Scientist: The target is a response regulator from an Anaerolineae bacterium, possibly just one domain of it. Its sequence is: MRTYIVTDQPQLQSAIQFLLDHQPHFSVVDSIDQKNFILPQIEAAPPELILLDWDMLGQATIELLEMLSLLEEQPKVLVFSLRPEVERVALQAGANVFICKSDSPEKLVKVLRKLIEPEIQP

The starting nanobody, numbered sequentially along its chain, is: DVQLVESGGGLVQPGGSLRLSCAASESISDIDTMAWYRQGPGEQRELVAVIWGSGTAKYADSVKGRFTISRDNAKNMVYLLMSNLRPEDTAVYYCNRPLDGPWGQGTQVTVSS

Structure prediction before any mutation:
Amino acid sequence: MRTYIVTDQPQLQSAIQFLLDHQPHFSVVDSIDQKNFILPQIEAAPPELILLDWDMLGQATIELLEMLSLLEEQPKVLVFSLRPEVERVALQAGANVFICKSDSPEKLVKVLRKLIEPEIQP
Amino acid sequence: DVQLVESGGGLVQPGGSLRLSCAASESISDIDTMAWYRQGPGEQRELVAVIWGSGTAKYADSVKGRFTISRDNAKNMVYLLMSNLRPEDTAVYYCNRPLDGPWGQGTQVTVSS
């Protein structure tokens, strides 16, 4: 999956980059650390997956998710935050999965696997 | 920060048309994405239309086929042409660069019931 990392925290970007470089099926192709470059870059080179830092954009994250929903080929979106209460809002706005920044790297890998698995019917 | 001023709202009958204008205080880059939003009484602000830097336009399902977004970067203007207006289109309409703040005062559109 062609993957964008969207965060303004360089240490977090590097940690996620390192983790994904050791995972099959994921390729980090861009990292975006300024909000005004998010939409131009997504249009110019559409990703398949976005790892999106809620704590960078705050409530504007909802706006970004809404704009992504208008694309013909919508990327999958993992939202991450220090604030676990954000999960419901992020999923309701269109995120595919959520992870708390305090969660282990193993949980990030587990959550990412859900994005490549077929949806399980009840 | 770009300051954006909306105008062109008013009272119209159902089925009518309006053209909203958005004037930017400084040049809008040809890579900037621009958008129109609306907020009805007691509602959350919602995205109505977006025009990407490429000129590609996308619309919310509720307005698709009735509204047209356009831009004129030489004049620092963004427009929203609204046709076949319905009472549920009644709202304050805002223009903005997405993910950017703060919001302007907007322009009121009222479609008579």

Where does it sit?

Colleague: On a mostly helical patch spanning target residues 35 to 43 and 60 to 71, where Leu39, Met67 and Leu70 lie among charged residues such as Lys35, Glu43 and Glu63. All structures and binding outcomes here are computed, and none is measured. Each candidate is compared with the template, the best design so far.

Scientist: The first candidate changes CDR3: isoleucine in place of Pro98, arginine in place of Leu99 and leucine in place of Asp100. What do the old residues touch?

Colleague: Pro98 rests on target Leu39 and Met67, Leu99 nestles among Ile38, Leu39, Ala60, Glu63 and Leu64, and Asp100 forms a salt bridge with Lys35. The candidate scores far below the template, with no reliable placement. Burying arginine's charge in that largely hydrophobic pocket is a plausible cause, though the mutations are not separated.

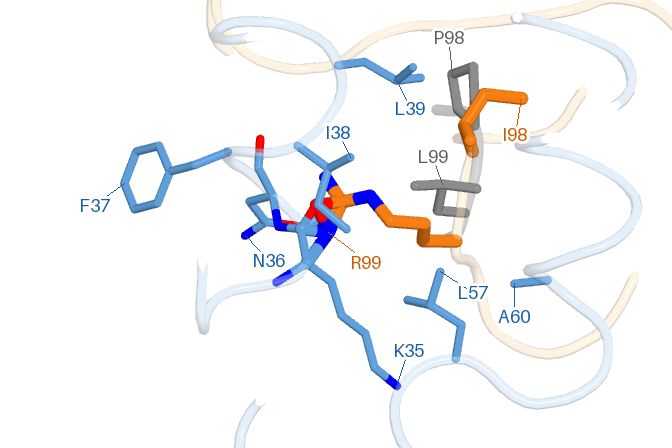
Arginine in place of Leu99 and isoleucine in place of Pro98 near target Ile38 and Leu39, with old side chains gray, new ones orange and target residues blue. Each close-up shows one of several predicted models, with close polar atoms joined by dashes; the text counts only contacts that most of the models share.

Scientist: What about tryptophan in place of both Ile31 and Tyr59, with histidine in place of Pro98?

Colleague: Ile31 in CDR1 grazes target Pro40, Tyr59 in CDR2 grazes Leu70, and Pro98 covers Leu39 and Met67. The modelled interface deteriorates. Trp31 settles against Pro40 and Trp59 stays peripheral, but His98 leaves the hydrophobic pair for Asn36, and binder Leu99 loses its backbone hydrogen bond to Glu63. A polar ring may suit position 98 poorly.

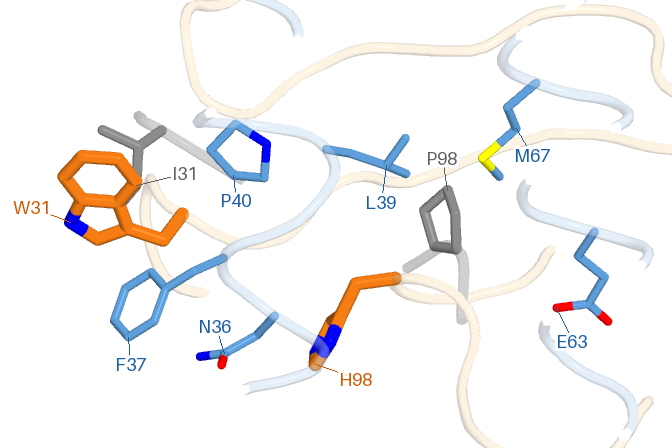
Histidine in place of Pro98 and tryptophan in place of Ile31, with target Asn36, Leu39, Pro40 and Met67.

Scientist: And isoleucine in place of Trp52, in CDR2?

Colleague: Trp52 spans target Leu39, Glu43 and Leu71. The mutation is predicted to impair binding. Ile52 reaches only Glu43, and binder Leu99 loses Ile38 and Leu39. The broad ring probably covers surface that a smaller side chain cannot.

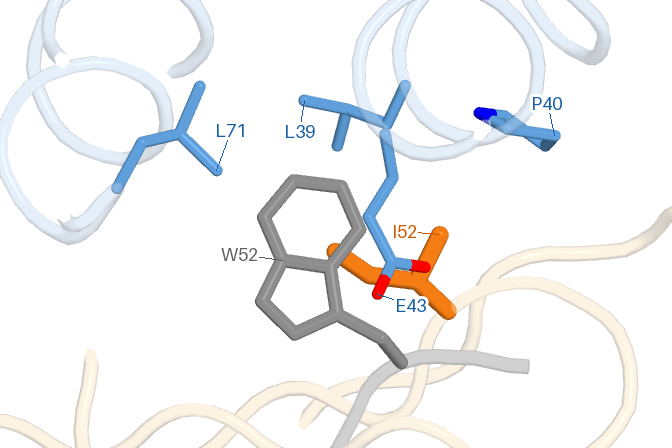
Isoleucine in place of Trp52, beside target Leu39, Glu43 and Leu71.

Scientist: Suppose we put phenylalanine in place of Thr33, tyrosine in place of Pro98 and glutamine in place of Asp100.

Colleague: Thr33 in CDR1 and Pro98 both lean on target Leu39, while Asp100 pairs with Lys35. This is predicted to impair binding severely, and no dependable complex emerges. Two added rings might crowd Leu39, but no single mutation can be blamed.

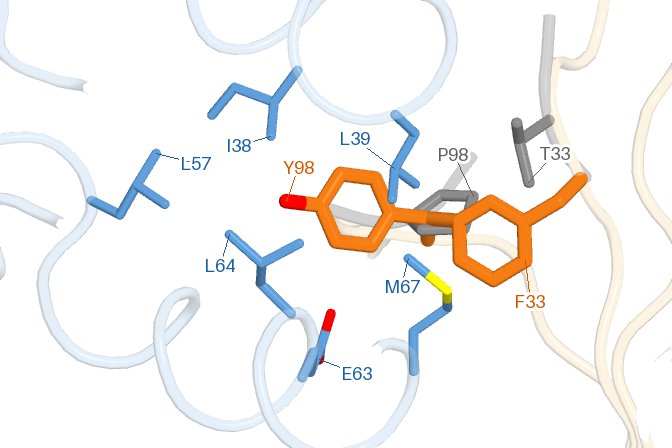
Tyrosine in place of Pro98 and phenylalanine in place of Thr33, near target Leu39 and Met67.

Scientist: How about just leucine in place of Ile31?

Colleague: Ile31 only brushes target Pro40. The candidate scores about level with the template, which stays. Leu31 brushes Pro40 too, so the two isomers seem interchangeable here.

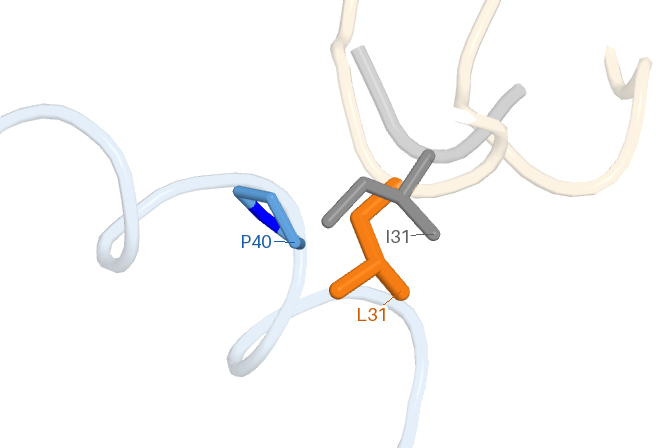
Leucine in place of Ile31, next to target Pro40.

Scientist: What happens with isoleucine in place of Thr56 and serine in place of Leu99?

Colleague: Thr56 in CDR2 hardly reaches target Glu43, whereas Leu99 fills the pocket between Leu39 and Leu64. The modelled interface deteriorates sharply, leaving the nanobody's position uncertain. Small, polar serine would likely leave that pocket empty, although Ile56 may contribute.

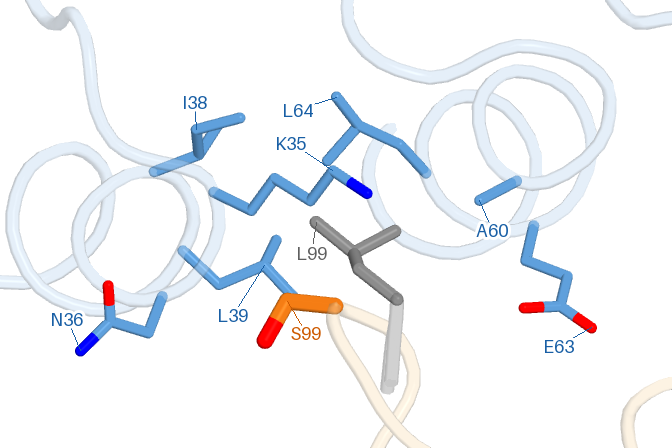
Serine in place of Leu99, with target Ile38, Leu39, Ala60 and Leu64.

Scientist: Take arginine in place of Lys58, also in CDR2.

Colleague: Lys58 lies against target Leu70. Predicted binding is essentially unchanged, so lysine stays. Arg58 keeps that contact and adds a hydrogen bond to the Leu70 backbone and a salt bridge to Glu72. Such links may gain little where water competes for them.

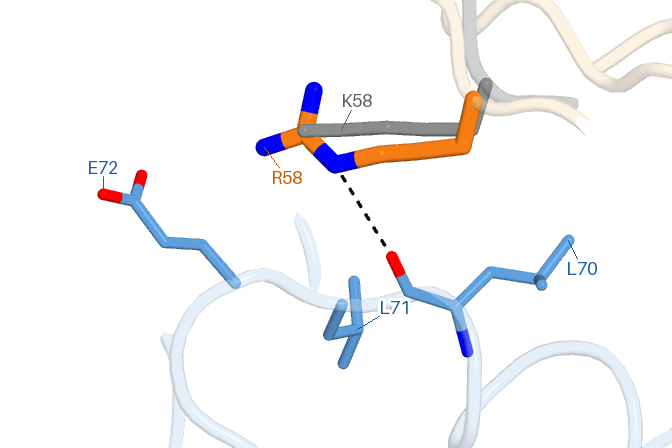
Arginine in place of Lys58, with target Leu70, Leu71 and Glu72.

Scientist: And proline in place of neighbouring Ala57?

Colleague: Ala57 has no lasting contact with the target. The modelled interface holds steady, and the mutation is not kept. Pro57 makes no lasting contact either, which probably explains the indifference.

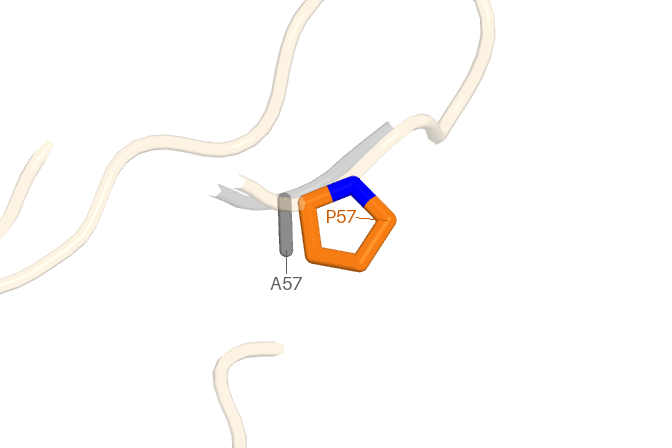
Proline in place of Ala57, with no target residue near enough to draw.

Scientist: Back in CDR3, what does histidine in place of Asn96 do?

Colleague: Asn96 also lacks a consistent target contact. This candidate scores above the template and replaces it. His96 hydrogen-bonds to target Glu63, so the longer side chain apparently brings a donor within reach of the carboxylate.

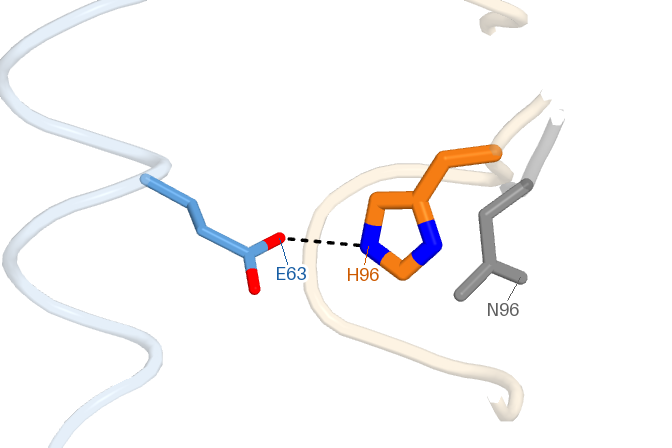
Histidine in place of Asn96, beside target Glu63.

Scientist: Now leucine in place of both Ile31 and Tyr59, with isoleucine in place of Pro98?

Colleague: In this template Ile31 rests on target Pro40, Tyr59 skims Leu70, and Pro98 sits on Leu39 and Met67. The modelled interface improves, and all three mutations are carried forward. Leu31 reaches Phe37 as well as Pro40, Leu59 remains marginal, and Ile98 keeps proline's partners. Binder Trp52 gains Met67 and a hydrogen bond to the Leu39 backbone, while Thr56 bonds to Glu43. The fit may be snugger overall, but the credit cannot be divided. Ile98 was also in the first candidate, which suggests the trouble there lay with its companions.

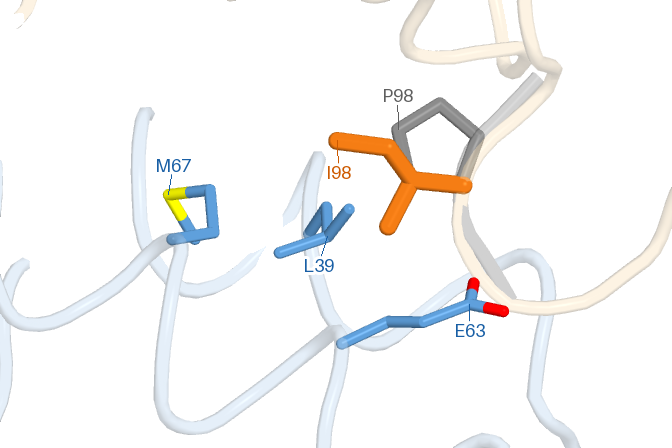
Isoleucine in place of Pro98, with target Leu39, Glu63 and Met67.

Scientist: What about leucine in place of Ile98 and tyrosine in place of Asp100?

Colleague: Ile98 contacts target Leu39 and Met67, and Asp100 holds the salt bridge with Lys35. Together the mutations are predicted to improve binding, giving a new template. Leu98 keeps the same partners. Tyr100 lies against Lys35 and Asn36 and hydrogen-bonds to the Asn36 backbone, while binder Leu99 gains contact with Lys35. A ring along lysine's aliphatic stem may outweigh the charge pair, though Leu98 could share the credit.

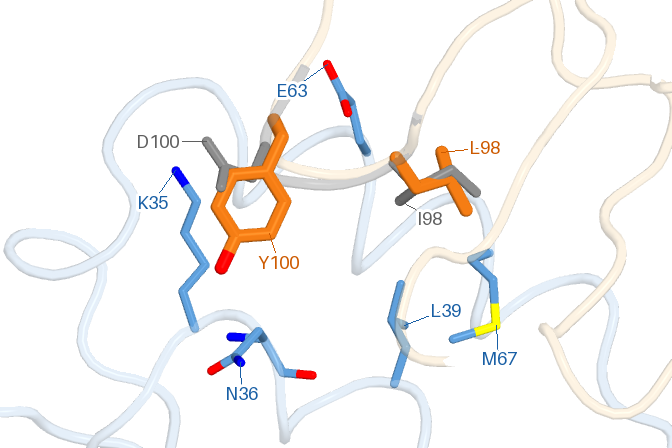
Leucine in place of Ile98 and tyrosine in place of Asp100, with target Lys35, Asn36, Leu39 and Met67.

Scientist: Suppose CDR3 reverts, with asparagine in place of His96, proline in place of Leu98 and aspartate in place of Tyr100.

Colleague: Those residues hold target Glu63, the Leu39 and Met67 pair, and Lys35 with Asn36, respectively. The candidate scores far below the template. Asn96 lets go of Glu63, Pro98 keeps only Met67, and Asp100 recovers the salt bridge but loses Asn36. Since Leu31 and Leu59 remain, the gains seem to depend heavily on CDR3.

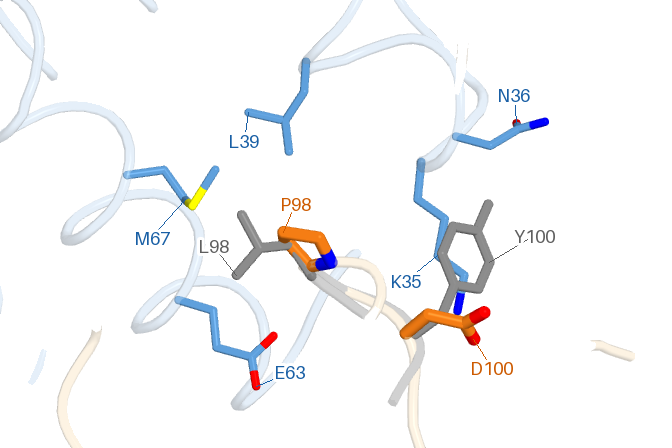
Proline in place of Leu98 and aspartate in place of Tyr100, near target Lys35, Asn36, Leu39 and Met67.

Scientist: And proline in place of Ala57, with asparagine in place of His96?

Colleague: Ala57 has no regular partner, while His96 touches and hydrogen-bonds to target Glu63. The modelled interface deteriorates. Pro57 still engages nothing, Asn96 scarcely reaches Glu63, and binder Trp52 loses its bond to the Leu39 backbone. Pro57 alone was neutral earlier, so losing histidine is the likelier cause.

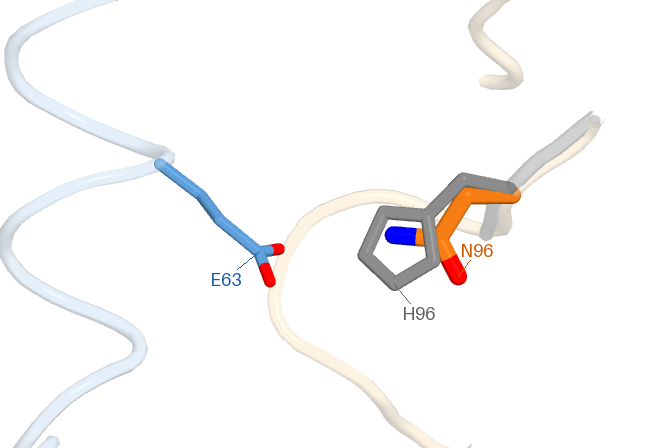
Asparagine in place of His96, next to target Glu63.

Scientist: What does phenylalanine in place of Tyr100 do?

Colleague: Tyr100 covers target Lys35 and Asn36 and bonds to the latter's backbone. The candidate scores about the same, and tyrosine stays. Phe100 keeps both contacts without the hydrogen bond, suggesting that the ring matters more than the hydroxyl.

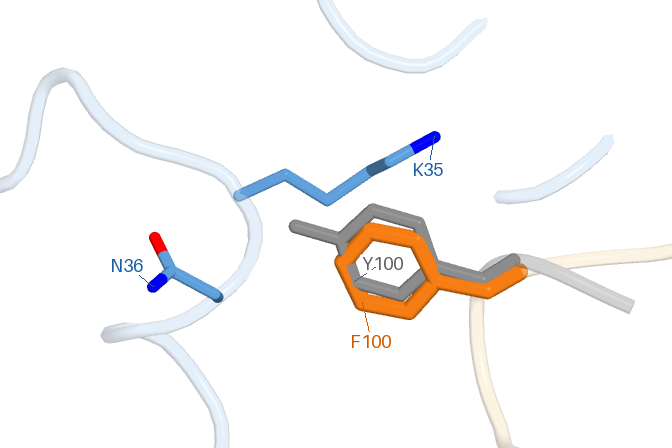
Phenylalanine in place of Tyr100, with target Lys35 and Asn36.

Scientist: How about valine in place of Thr33, asparagine in place of His96 and serine in place of Leu99?

Colleague: Thr33 touches target Leu39, His96 bonds to Glu63, and Leu99 sits among Lys35, Leu39, Ala60 and Leu64. The combination is predicted to impair binding greatly, with no trustworthy arrangement of the two proteins. Emptying the pocket and losing histidine's bond probably both hurt, while valine's effect is unknown.

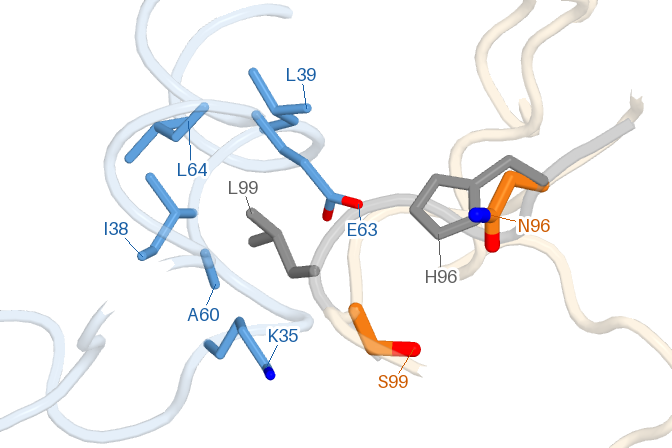
Serine in place of Leu99 and asparagine in place of His96, near target Leu39, Ala60, Glu63 and Leu64.

Scientist: And aspartate in place of both Leu31 and Ser54, with arginine in place of Trp52?

Colleague: Leu31 rests on target Phe37 and Pro40, Trp52 spans Leu39, Glu43 and Met67, and Ser54 in CDR2 hydrogen-bonds to Glu43. The modelled interface deteriorates badly. Neither aspartate keeps a stable contact, and Arg52 touches only Glu43. Charges likely make poor substitutes on the hydrophobic surfaces, and Glu43 may repel Asp54.

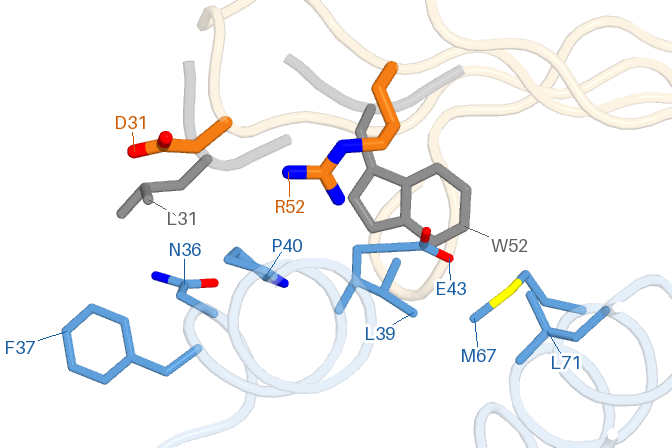
Arginine in place of Trp52 and aspartate in place of Leu31, with target Phe37, Leu39, Pro40, Glu43 and Met67.

Scientist: Which design comes out best overall?

Colleague: The template carrying Leu31, Leu59, His96, Leu98 and Tyr100. It scores far above the starting nanobody, with a confidently predicted interface. Its sequence is: DVQLVESGGGLVQPGGSLRLSCAASESISDLDTMAWYRQGPGEQRELVAVIWGSGTAKLADSVKGRFTISRDNAKNMVYLLMSNLRPEDTAVYYCHRLLYGPWGQGTQVTVSS

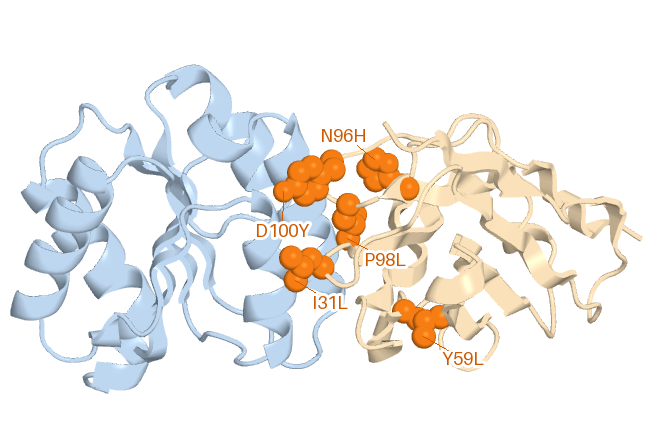
The whole final complex, with the target pale blue, the binder pale orange and side chains that differ from the start as orange spheres.

Scientist: So what does this target want from a binder?

Colleague: The predictions favor a hydrophobic centre. Binder Trp52 and an aliphatic residue at 98 cover target Leu39 and Met67, Leu99 fills the pocket by Ala60 and Leu64, and Leu47 and Val50 rest on Met67 and Leu70. Around it, they favor histidine at 96 for target Glu63, hydroxyls at 54 and 56 for Glu43, an aromatic ring at 100 against Lys35 and Asn36, and a nonpolar residue at 31 near Pro40.

They argue against shrinking Trp52 or returning to asparagine at 96. On evidence from combined mutations only, they also disfavor polar or charged residues at 99, rings at 33 and 98, and charges at 31, 52 and 54. Extra polar links at the rim, such as those from Arg58, bring no clear predicted gain.